# A minibinder against a Listeria DNA-binding domain-containing protein

Target, the Listeria protein: MEIKTETSGSASTYTVSNADKLALTFVVSGGESWIQVTNASGSSLFGGLIADGETKTIDLAGSKSAKVTIGNATPVTFKINDQVADLAKDAITQKLTINLTDSTSTDTGTSSSSAQ

Starting minibinder, 78 residues: QYYKLDDDIYVLIKDYTLLSEDKENGEIKLKGNLYIKEKDKSTYNTIEGIFLIFETDDSYLINRLKDGKLSNLFELDK

Modelled complex:
Amino acid sequence: MEIKTETSGSASTYTVSNADKLALTFVVSGGESWIQVTNASGSSLFGGLIADGETKTIDLAGSKSAKVTIGNATPVTFKINDQVADLAKDAITQKLTINLTDSTSTDTGTSSSSAQ
Amino acid sequence: QYYKLDDDIYVLIKDYTLLSEDKENGEIKLKGNLYIKEKDKSTYNTIEGIFLIFETDDSYLINRLKDGKLSNLFELDK
Repeated sequence: MEIKTETSGSASTYTVSNADKLALTFVVSGGESWIQVTNASGSSLFGGLIADGETKTIDLAGSKSAKVTIGNATPVTFKINDQVADLAKDAITQKLTINLTDSTSTDTGTSSSSAQ
Repeated sequence: QYYKLDDDIYVLIKDYTLLSEDKENGEIKLKGNLYIKEKDKSTYNTIEGIFLIFETDDSYLINRLKDGKLSNLFELDK
């Protein structure tokens, strides 16, 4: 499974390939964070405060897209299908978009090189 | 008073006791509830506690004081 991350300010977009489902995990440590997860049809799948030392996993139930609002990203470790996904470094409140796609053959970047 | 957290999500500050205000530093300390409202719903999520709100040029930073520890909850656009 590959995660391609594009970050602009406090917003990040994750393109996930070589997976057949999406499940989002939030591990909170050293603080607390309010987190909201909405699917592509606008239905709220989760909204609540996640306390220090808690972990929350939201299964997207076959949805191929989700939007996430993280109130405080500092104490949060974010995972897509149990693989760590990077959060923006300079923002407290962050907005995430997660899209599941087919395997991409159009990625012209190198698979083993650092991105610019 | 309410603030935009996302296109469809707002934070409402009401039903609070003002604990202190420092107008020179743009700081307000409150005890009460923050209400998180989705635009198309009539229900609220709530966070209860003591909050410190700092005003910057472009935003409000809402922090929660819990167990002697200050942690950020939100950065909200003006």

The site lay across several target strands, which presented the broad indole of Trp34 along with Gln36, Leu49, Thr69 and Lys95. Target loops added acidic Glu32, polar Ser44, Asn72 and Thr93, and hydrophobic Ile92. Every structure and outcome here was computed, and nothing was measured at the bench. Mutations always refer to the binder.

## Strand 8 and the surface around target Trp34

The first variant, Glu38Pro with Asn72Ala, outperformed the starting design in silico and became the current lead. The start had no reliably predicted placement on the target. Now binder Pro38 rested against target Gln36, while binder Ala72 met target Ile92 and hydrogen-bonded through its backbone to target Asn72. A methyl group plausibly suited the isoleucine better than an amide, though either mutation could have driven the gain.

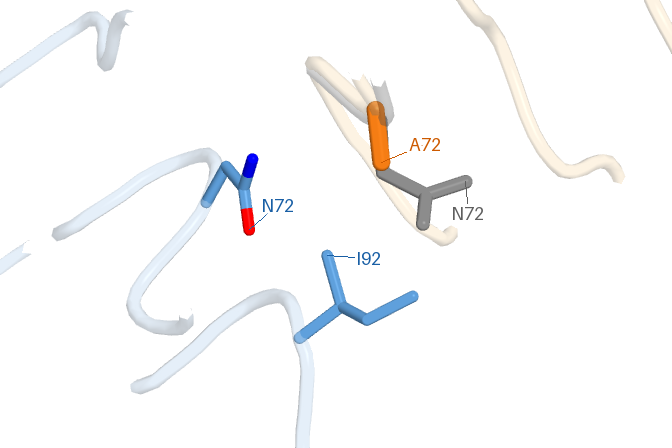
Binder Asn72Ala is shown with target Asn72 and Ile92, the old side chain in gray, the new in orange and target residues in blue. Here and below, any dashes link polar atoms that lie close in one sampled model; the description keeps to bonds found in a majority of the models.

Adding Pro38Gln, Asn45Asp and Ser71Asn improved on the current lead, and all were kept. Binder Asp45 preserved the hydrogen bond to target Trp34, settled against target Trp34 and Gly47, and bonded to the backbone of target Gly48. A carboxylate is a good acceptor for an indole NH, which may have helped. Binder Asn71 engaged target Glu32 more fully than serine had, although binder Gln38 only grazed the surface and binder Leu5 lost a backbone hydrogen bond to target Lys95.

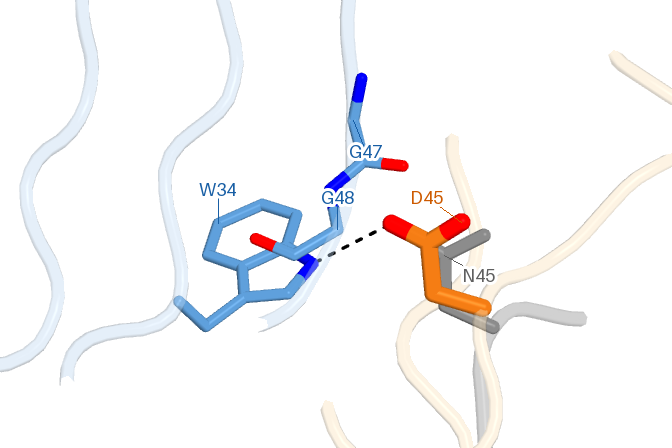
Binder Asn45Asp is shown with target Trp34, Gly47 and Gly48.

Phe54Lys, Glu75Gln and Leu76Phe together performed about level with the current lead, which stayed. Binder Gln75 did what glutamate had done, lying against target Ile92 with a backbone hydrogen bond to target Thr93, neither of which needs a charge. Binder positions 54 and 76 had no lasting contact before or after. Elsewhere, binder Gln38 gained some packing while Leu5 and Asp45 lost some.

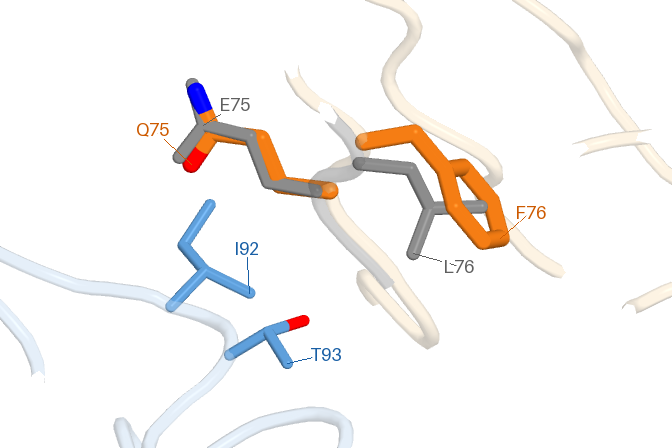
Binder Glu75Gln and Leu76Phe appear with target Ile92 and Thr93.

Glu75Gln and Leu76Phe returned alongside Leu5Ile and Leu61Ile, and this combination outperformed the current lead and replaced it. Binder Ile61 sat against target Ile92, which leucine had only brushed. Binder Ile5 gave up leucine's contacts with target Trp34 and Thr69, but neighboring Asp6 gained a hydrogen bond to that threonine. Binder Ile9 also reached target Gln36, and binder Gln38 reached target Trp34, while binder Asp45 and Leu73 shed contacts. Given the preceding tie, the isoleucines seemed the likelier contributors, but neither was tested alone.

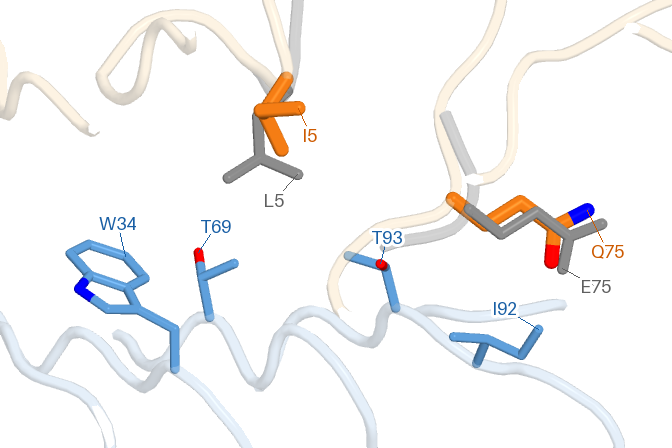
Binder Glu75Gln and Leu5Ile appear with target Trp34, Thr69, Ile92 and Thr93.

With Ile47Val and Ala72Glu, the design underperformed by a wide margin and was dropped. No dependable pose remained. In the current lead, binder Ile47 touched target Leu49, and binder Ala72 fitted against target Asn72 and Ile92. Valine may have fallen short of the leucine, or glutamate may have forced bulk and charge against a hydrophobic side chain.

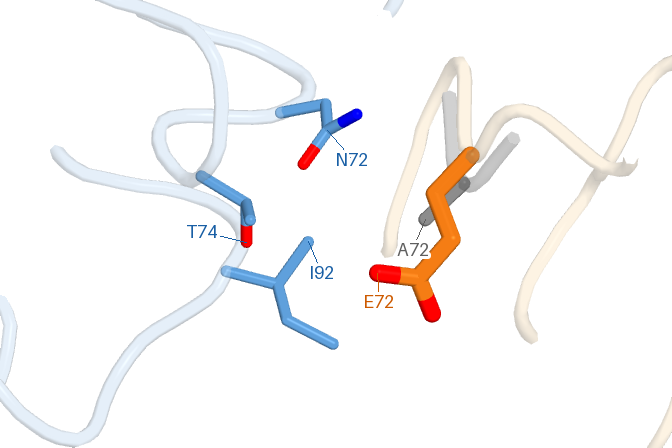
Binder Ala72Glu is drawn with target Asn72, Thr74 and Ile92.

## The binder's outlying loops

Tyr2Trp with Asp57Lys outperformed the current lead, and both were carried forward. Neither loop position made persistent contact with the target, before or after, so the contacts did not explain the gain.

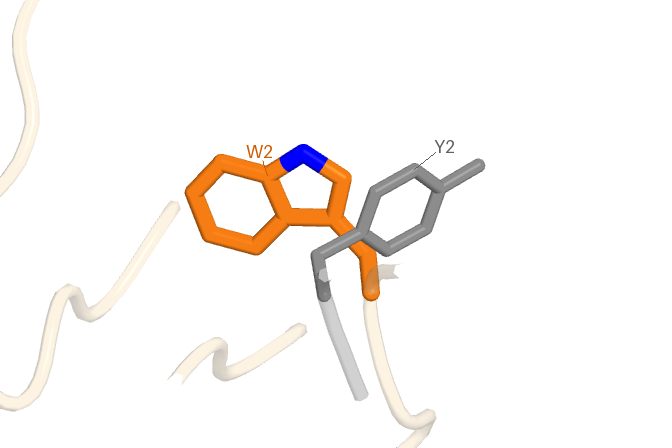
Binder Tyr2Trp is shown, with no target residue near enough to draw.

## Facing target Trp34, Gln36 and Thr69

A variant combining Ile5Leu, Gln38Glu, Ile61Leu and Ala72Val fell far behind in silico and was discarded, having no credible docking. In the current lead, binder Gln38 lay against target Trp34 and hydrogen-bonded to target Gln36 and Ser44. Glutamate cannot donate hydrogen bonds as that amide can, and a branched valine at binder position 72 might have crowded target Ile92. The leucines had both been present in earlier docked designs, making them less likely culprits.

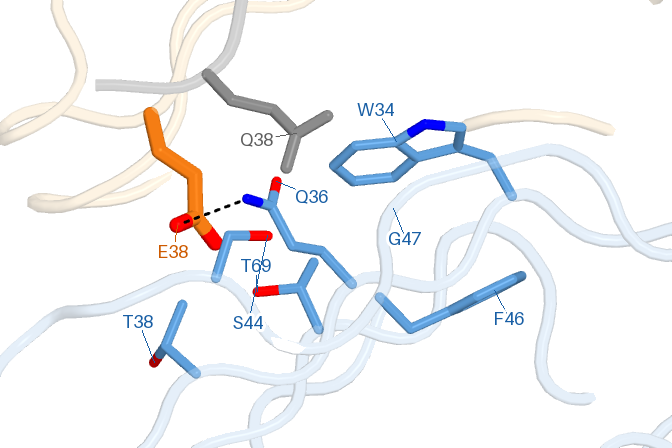
Binder Gln38Glu is shown among target residues including Trp34, Gln36 and Ser44.

Ile9Ser plus Ile36Phe also underperformed heavily and was not kept. Both binder isoleucines had leaned on target Trp34, with Ile9 extending to target Gln36 and Thr69, and without them the placement became uncertain. Serine probably stripped away hydrophobic surface, while a rigid phenyl ring may not have fitted beside the indole.

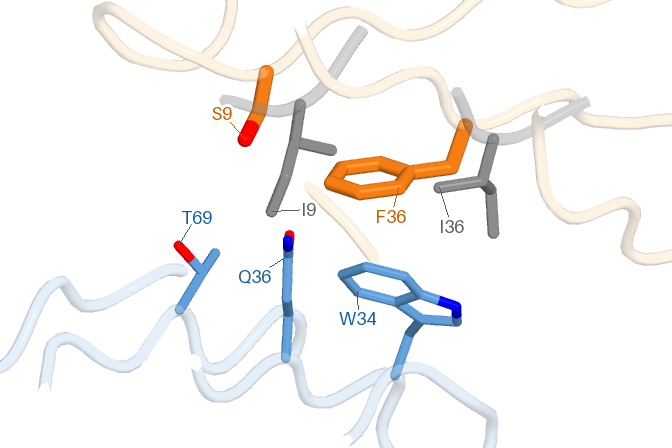
Binder Ile9Ser and Ile36Phe appear with target Trp34, Gln36 and Thr69.

Pairing Asp45Ala with Ile61Phe gave a variant that underperformed, so the current lead stood. Binder Ala45 touched target Trp34 but could no longer hydrogen-bond to it, a plausible cost. Binder Phe61 still met target Ile92. Meanwhile, binder Gln38 traded its contact with the indole for a hydrogen bond to the backbone of target Gly42.

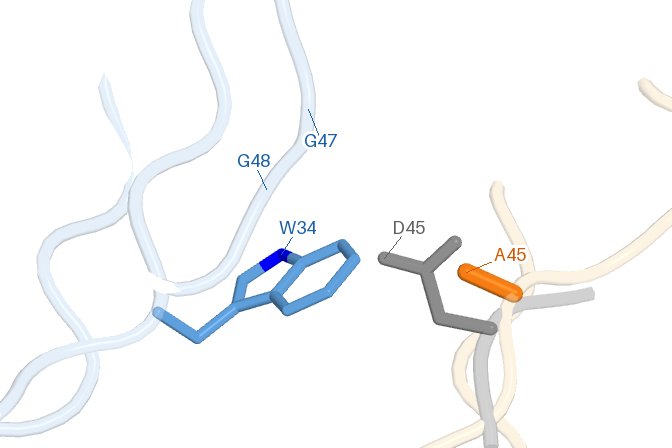
Binder Asp45Ala is drawn with target Trp34, Gly47 and Gly48.

Asp6Phe, Gln38Glu, Lys66Arg and Gln75Arg together greatly underperformed the current lead and were set aside. The binder still docked, with Phe6 lying along target Thr93, Gln94 and Lys95, but aspartate's hydrogen bond to target Thr69 and salt bridge to target Lys95 were gone. Binder Glu38 held target Gln36 while losing target Trp34 and Ser44. These losses may have outweighed a new salt bridge between binder Arg66 and target Glu32. Binder Arg75 simply reproduced glutamine's contacts.

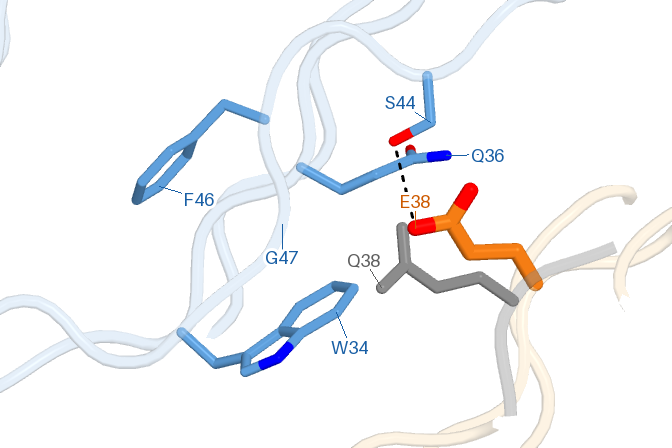
Binder Gln38Glu appears with target Trp34, Gln36, Ser44, Phe46 and Gly47.

## Binder strands 5 to 8

The Leu73Tyr and Phe74Leu variant fared far worse than the current lead and was rejected, its pose unresolved. Binder Phe74 had covered target Trp34 and Gly71. A flat ring can approach a glycine closely, and leucine may have been a poor substitute. Binder Leu73 had only skimmed the target around Glu32 and Asn72, where tyrosine might have been too large.

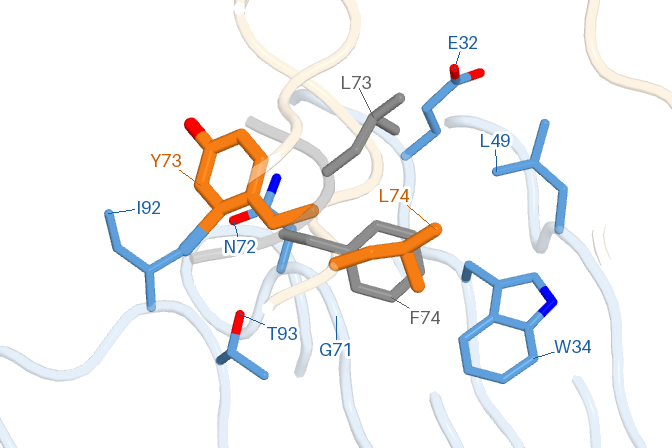
Binder Leu73Tyr and Phe74Leu are shown with target residues including Glu32, Trp34, Gly71 and Asn72.

Thr46Ile with Phe54Lys outperformed the current lead and took its place. Neither of these strand 6 positions held a stable contact before or after, although binder Leu73 now rested against target Glu32. Isoleucine favors strands and might have steadied the fold, but the contacts offered no direct explanation.

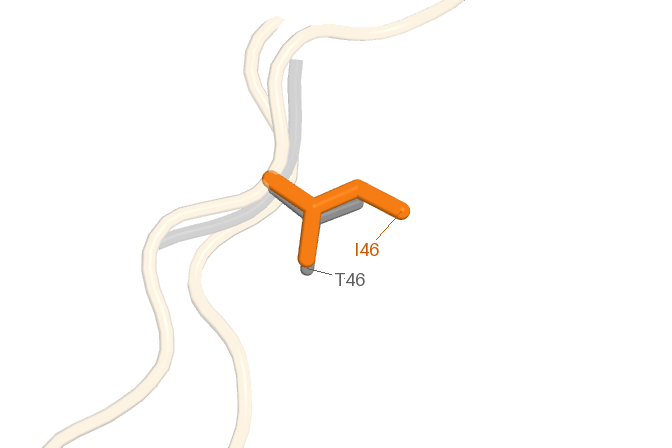
Binder Thr46Ile is shown, with no target residue within drawing distance.

Gln38Lys and Asn71Glu, introduced together, underperformed and were not retained. Binder Lys38 left target Trp34, Gln36 and Ser44 for target Thr38 and the backbone of target Gly42. Binder Glu71 kept the hydrogen bond to the backbone of target Glu32 but brought a negative charge near its carboxylate, and binder Leu73 lost its contact with that residue. Both the displaced side chain and the repulsion were plausible penalties.

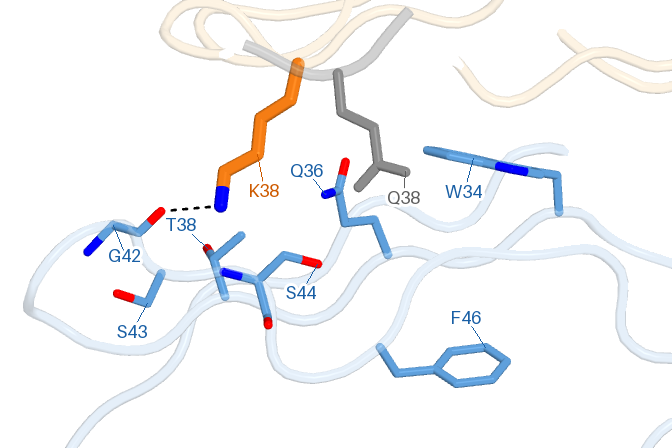
Binder Gln38Lys is drawn among target residues including Trp34, Gln36, Thr38, Gly42 and Ser44.

Ile36Arg with Ala72Gly left the design far below the current lead, which was kept. No convincing complex emerged. Arginine put a long, charged side chain where isoleucine had met target Trp34. Glycine removed the methyl facing target Ile92 and may have loosened the backbone that bonded to target Asn72.

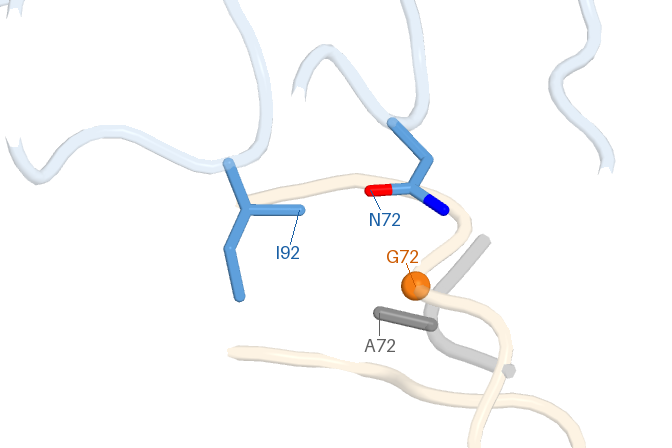
Binder Ala72Gly appears with target Asn72 and Ile92.

A variant carrying Ala72Arg and Phe74Gln underperformed severely in silico and went no further. It too lacked a trustworthy pose. Arginine was probably too bulky for alanine's place beside target Ile92, and polar glutamine was unlikely to replace an aromatic face against target Trp34 and Gly71.

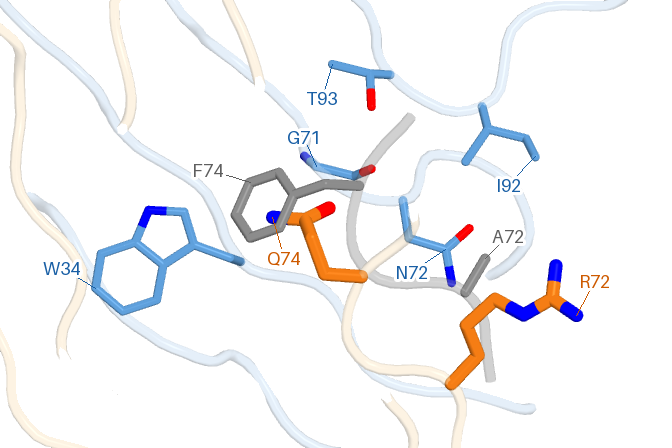
Binder Phe74Gln and Ala72Arg are shown with target Trp34, Gly71, Asn72, Ile92 and Thr93.

Ile36Met, Asp45Trp, Arg64His and Leu73His jointly underperformed by a large margin and were abandoned, with no settled placement. In the current lead, binder Ile36 and Asp45 had engaged target Trp34, while binder Arg64 formed a salt bridge with target Glu32 and binder Leu73 lay against it. Tryptophan lacks aspartate's acceptor oxygens, and histidine is shorter than arginine and mostly neutral, so both patches may have suffered.

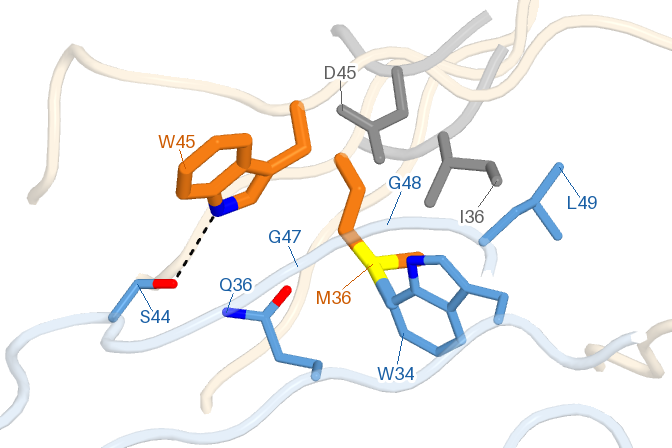
Binder Asp45Trp and Ile36Met appear with target residues including Trp34, Gln36, Gly47 and Gly48.

## The assembled interface

The best design was the one completed by Thr46Ile and Phe54Lys. It far outperformed the start in silico and had a confidently predicted interface.

Its sequence: QWYKIDDDIYVLIKDYTLLSEDKENGEIKLKGNLYIKQKDKSTYDIIEGIFLIKETKDSYIINRLKDGKLNALFQFDK

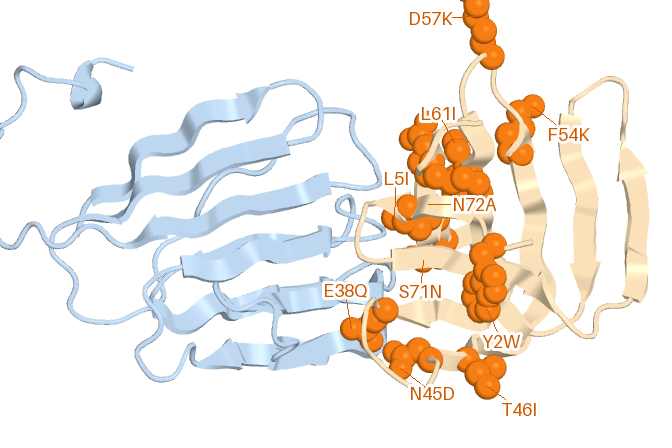
The whole complex is shown with the target in pale blue, the binder in pale orange and side chains that differ from the start as orange spheres.

Because mutations came in groups, preferences at single positions remained inferences. The predictions favored a binder that surrounded target Trp34 with hydrophobic Ile9, Ile36 and Phe74 and offered it an acceptor, Asp45. They favored a neutral glutamine at binder position 38 for target Gln36 and Ser44, binder Asp6 for target Thr69, and isoleucines at binder positions 47 and 61 for target Leu49 and Ile92. Near target Glu32, the preferred partners were the binder's positive Arg64 and neutral Asn71 and Leu73.

Along strand 8, the favored design made backbone hydrogen bonds to target Asn72 and Thr93, with a small alanine at binder position 72, whereas position 75 kept its contacts with several side chains. The predictions disfavored variants with glycine or anything larger than alanine at binder position 72, a charge at 38, an acid beside target Glu32, or replacements for the binder's Ile9, Ile36, Asp45 and Phe74 around the indole.